User: The target is a protein kinase domain-containing protein from leotiomyceta.

Target sequence: MSDVIYVEPYYPQGVQHILTTGSCHYISFVDDSTVLKYPHFKDGSSHGLDVESAIYKQLGNHPRIIEFKDQNAGGLLLEYATNGSLESYLVNRTIIDEEKLRFAKEIAEGVAYAYAKNVIICDIHVRNVLLDSQLHVKLCDFQGRILAPDGTVLCDGGASENAEAFMPRSDLDSASIQIDIFALGSTIYRIIAGHRLFPHLHTIDDEAEFQRRYRQAEFPELQEELSGLVVRKCWEGRYSSAGELFGELDVLRASLLAGAKG

Starting nanobody, numbered sequentially along its chain: QVQLVESGGGLVQAGGSLRLSCAASGRISSSYIMAWFRRAPGKEREFVAAISWSNGDSYYTDSVKGRFTISRDHAKNTVSLQMNSLRPEDTAVYYCAAIRPLGPPKMEVDSWGQGTRVTVSA

Model: None of these binders has been made or tested, so all structures and binding effects are predictions.

User: In the first round, does P105G in the binder's CDR3 disrupt association with the target?

Model: No, predicted association improves greatly, and P105G becomes the running best. Glycine gives up proline's packing against target Y6, but keeps the backbone hydrogen bond to target V7 and adds one to target Y26. Its flexibility and lack of a side chain probably let the loop settle against these strands.

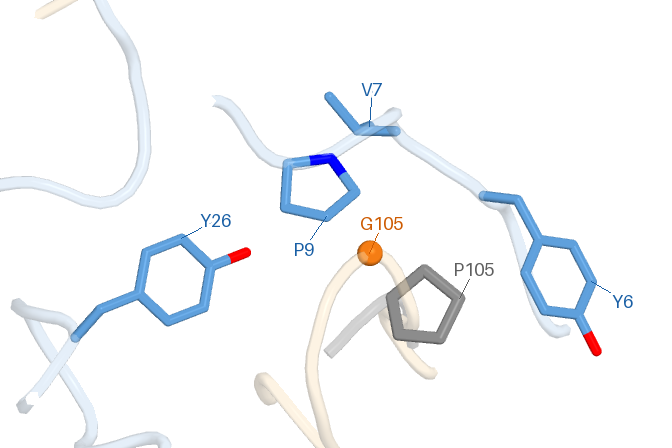
P105G beside target Y6, V7, P9 and Y26, with the old side chain gray, the new residue orange and the target blue. Here and below, any dashes link polar atoms that lie close in one sampled model; the text counts only contacts that most of the models share.

User: Does D57S in CDR2 leave affinity intact?

Model: No, predicted affinity drops sharply, so D57 stays. The aspartate hydrogen-bonds to target S45 and to the backbone of S46, H47 and G48, where a loop enters a helix. With serine, the binder cannot be placed reliably. A carboxylate suits the exposed backbone amides at the start of a helix, and the shorter, neutral serine probably cannot replace it.

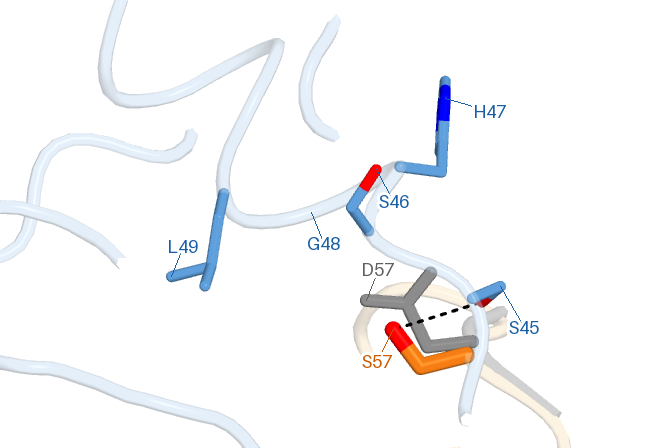
D57S beside target S45, S46, H47 and G48.

User: With S29R and S30N in CDR1, plus G105A, does the binder become less sticky?

Model: Yes, it is predicted to be much less sticky, and none of these is kept. Binder R29 rests against target I204 as serine did, and position 30 still only grazes the target. Binder A105 keeps the bond to target V7 and meets P9, but loses its bond to Y26. This round alone cannot assign the blame.

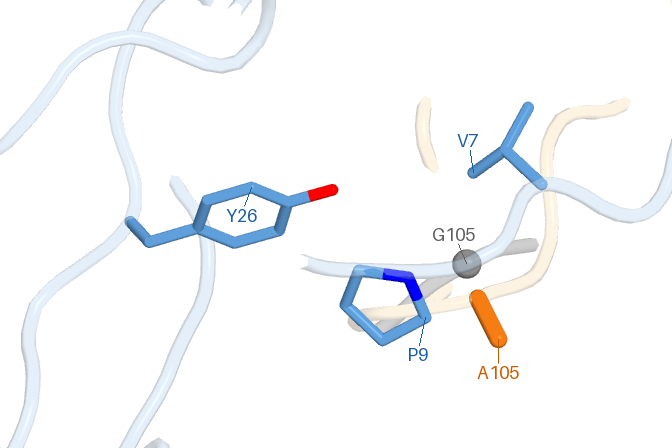
G105A beside target V7, P9 and Y26.

User: Does combining S54R and N55R in CDR2 with P104K in CDR3 enhance binding?

Model: No, it greatly reduces predicted binding, so the running best stands. Beforehand, binder S54 skims target C24, G157 and G158, binder N55 lies against target G48, and binder P104 against target I18. The variant has no dependable bound structure. Long, positive side chains may fit poorly here, but their effects cannot be separated.

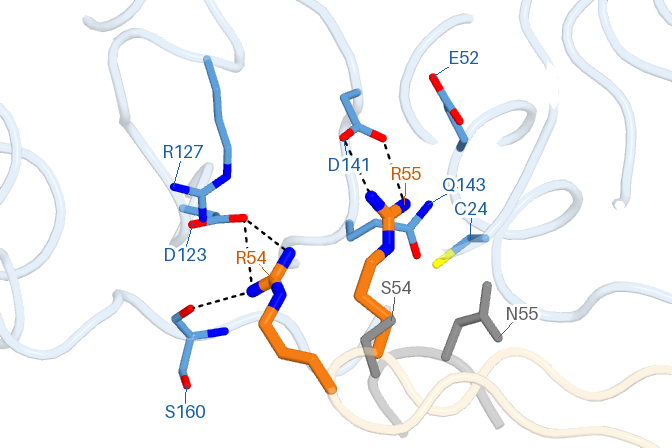
S54R and N55R with target residues including C24, E52, D123 and D141.

User: Would G105A alone disrupt binding?

Model: Yes, modelled binding is severely disrupted, so G105 stays. Alanine again keeps the bond to target V7 and loses the one to target Y26, which bonds to binder P104 instead. This substitution could by itself account for the earlier loss alongside S29R and S30N. Since proline and alanine both fare much worse than glycine, the site seems to need a backbone shape or close approach that a side chain hinders.

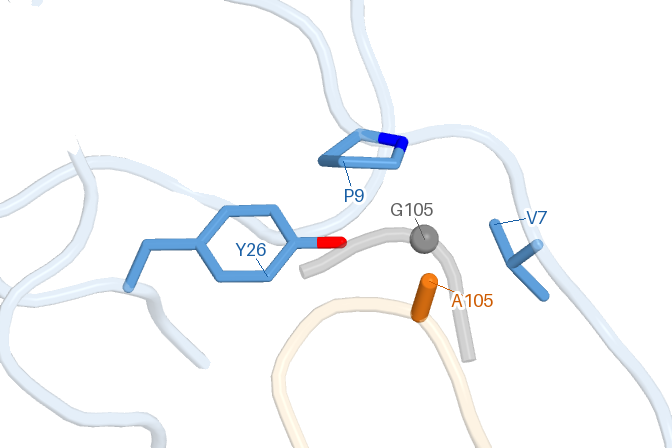
G105A alone, beside target V7, P9 and Y26.

User: Does P101R in CDR3 give better affinity than the running best has?

Model: No, computed affinity is far poorer, and P101 stays. Proline sits against target S23 and H40. Arginine adds a hydrogen bond to H40 but loses the S23 packing, while binder D57 loses its bond to target S46 and its packing against H47. Accommodating the long side chain may disturb the CDR2 contacts.

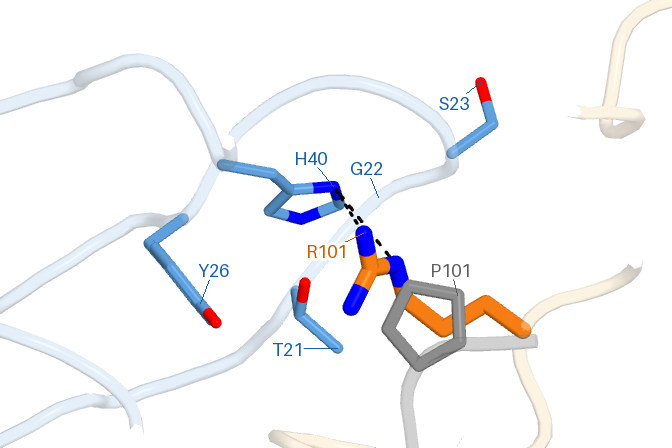
P101R beside target T21, G22, S23, Y26 and H40.

User: Does M107F in CDR3 disrupt association?

Model: No, association is predicted to strengthen, and M107F joins P105G in the running best. Both residues make a backbone hydrogen bond with target I5. Methionine lies against target I5 and H40, whereas phenylalanine contacts V7, H40 and F41. Its rigid ring probably fills this hydrophobic, aromatic patch better.

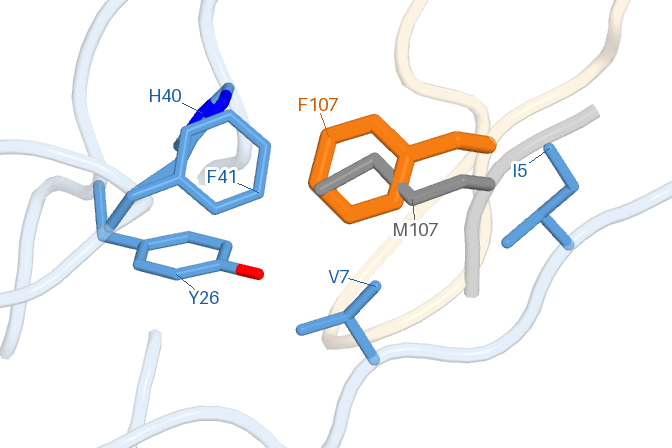
M107F among target I5, V7, Y26, H40 and F41.

User: Does S54A, together with L102Y and E108H in CDR3, leave affinity intact?

Model: Predicted affinity actually increases, and all three enter the running best. Binder position 54 still skims the target loop around G157, and position 102 still grazes target V4. Binder H108 trades glutamate's packing against target S2 for glancing contact with D3 and V4. Elsewhere, binder S30 and N55 gain hydrogen bonds to target S160 and H47, respectively. Removing a negative charge near target D3 may help, but no single substitution can be credited.

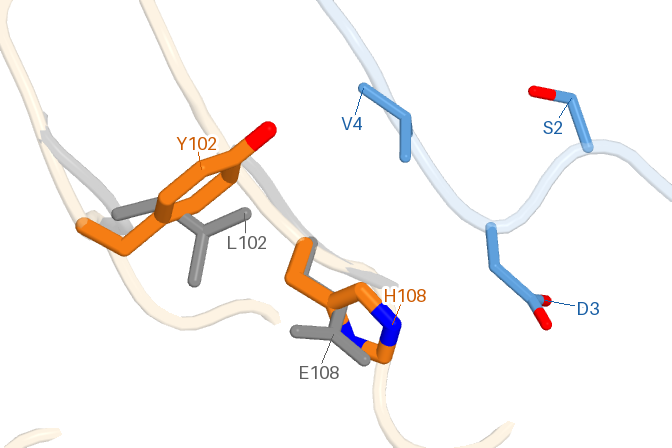
E108H and L102Y beside target S2, D3 and V4.

User: With Y102F, does the binder become less sticky?

Model: No, it is expected to be about equally sticky, so Y102 stays. Phenylalanine rests against target V4, which tyrosine only brushes. Neither that closer contact nor the hydroxyl appears to matter much.

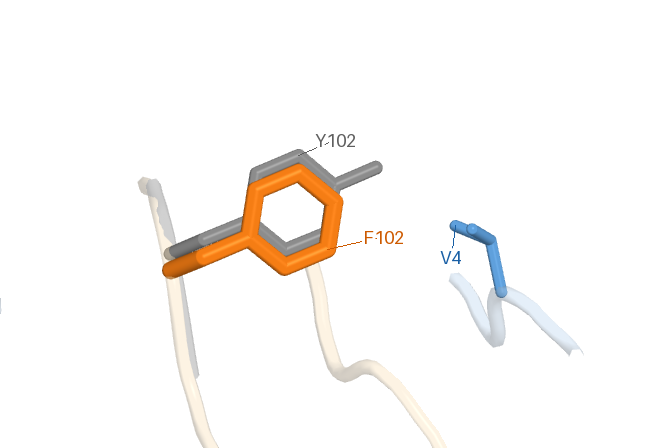
Y102F beside target V4.

User: Does P101A enhance binding?

Model: No, predicted binding is essentially unaltered, and P101 is retained. Proline's packing against target S23 and H40 gives way to light contact with those residues, T21 and G22. Set against the arginine result, this suggests that the position needs a compact, neutral residue more than the proline ring itself.

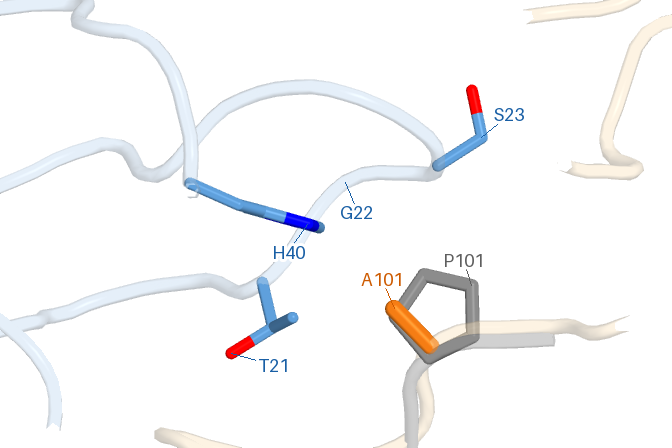
P101A beside target T21, G22, S23 and H40.

User: Would Y32W in CDR1 disrupt binding?

Model: Yes, modelled binding weakens, so Y32 stays. Either ring lies against target I204. Binder N55 loses its backbone bond to target H47, but the contacts do not clearly explain the decline.

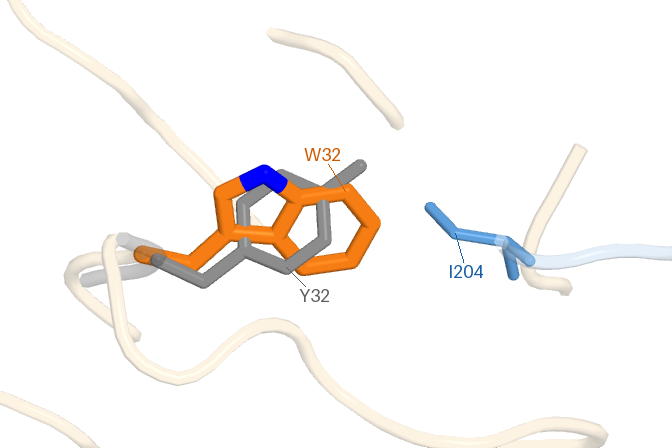
Y32W beside target I204.

User: Does H108R give better affinity than the running best?

Model: No, computed affinity is about equal, and H108 remains. Both side chains make only passing contact with target D3 and V4. Arginine forms no salt bridge with D3, which may be why its charge brings no benefit.

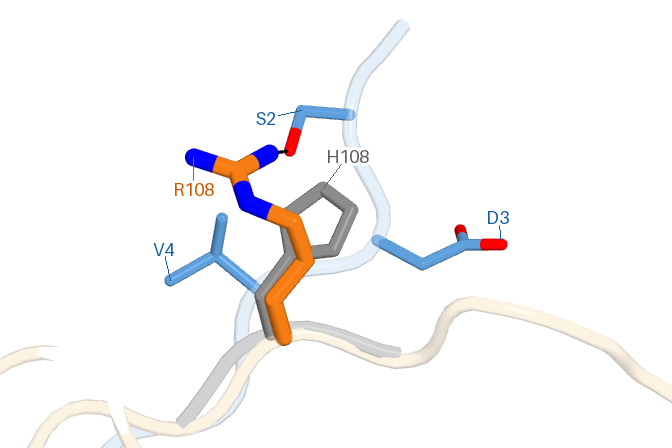
H108R beside target S2, D3 and V4.

User: Do D57P, F107R and H108P together disrupt association?

Model: Yes, predicted association is badly disrupted, and none is carried forward. No reliable bound arrangement emerges. D57P removes the carboxylate that holds target S45 through G48, and F107R puts a charge where the ring met target V7, H40 and F41. H108P may distort the neighboring backbone pairing with target D3 and I5. Any of these could contribute.

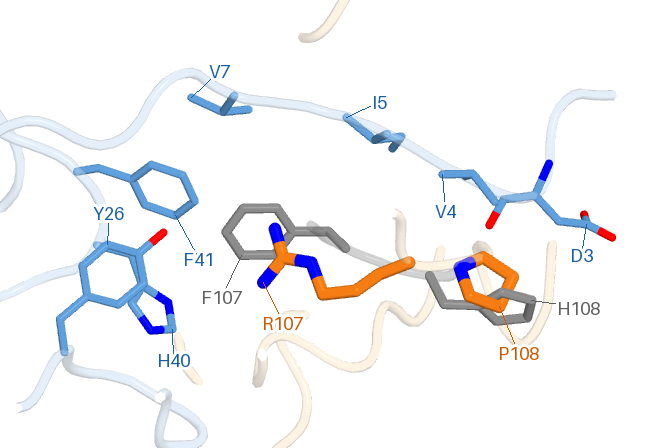
F107R and H108P laid onto the earlier design's pose, with target residues including D3, I5, V7, H40 and F41.

User: Does K106I in CDR3 leave affinity intact?

Model: Yes, predicted affinity is about the same, so K106 stays. Lysine only brushes target I5 and Y6, and isoleucine does likewise while also grazing V4. The bond from binder N55 to target H47 disappears here too, so its loss alone is unlikely to explain the Y32W result.

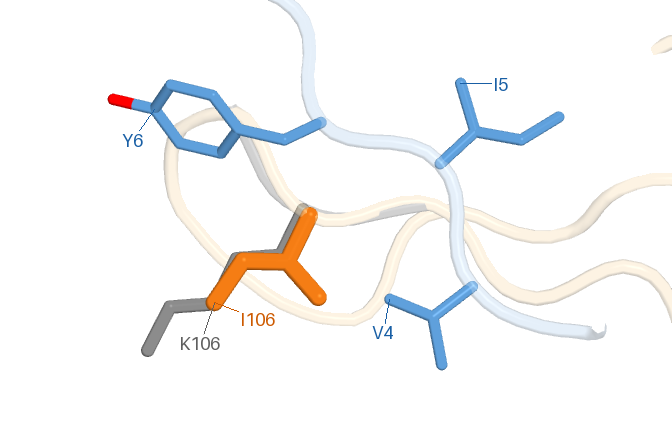
K106I beside target V4, I5 and Y6.

User: Which design is best overall?

Model: The one carrying S54A, L102Y, P105G, M107F and E108H. It is predicted to bind far better than the start, with a confidently modelled interface.

Its sequence is: QVQLVESGGGLVQAGGSLRLSCAASGRISSSYIMAWFRRAPGKEREFVAAISWANGDSYYTDSVKGRFTISRDHAKNTVSLQMNSLRPEDTAVYYCAAIRPYGPGKFHVDSWGQGTRVTVSA

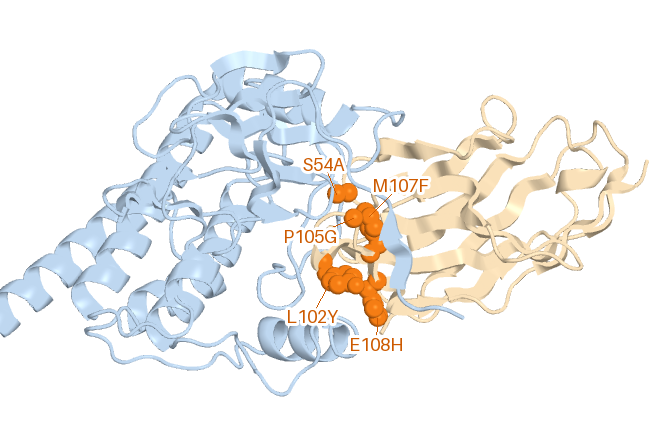
The whole final complex, with the target pale blue, the binder pale orange and side chains that differ from the start as orange spheres.

User: What does this target want from a binder?

Model: The predictions favor a CDR3 whose backbone pairs with the target's N-terminal segment, joining binder G105, F107 and V109 to target V7, I5 and D3. They favor glycine at binder position 105, an aromatic ring at 107 against target V7, H40 and F41, and aspartate at binder position 57 to hold target S45 through G48. Binder position 101 does best with a compact residue, and 32 prefers tyrosine to tryptophan. Binder R27 forms a salt bridge with target E207, though no round probes it.

The peripheral binder positions 102, 106 and 108 tolerate the single substitutions tried. The predictions argue against alanine or proline at 105, arginine at 101, losing the carboxylate at 57, and placing long, positive side chains at 54, 55 and 104 together.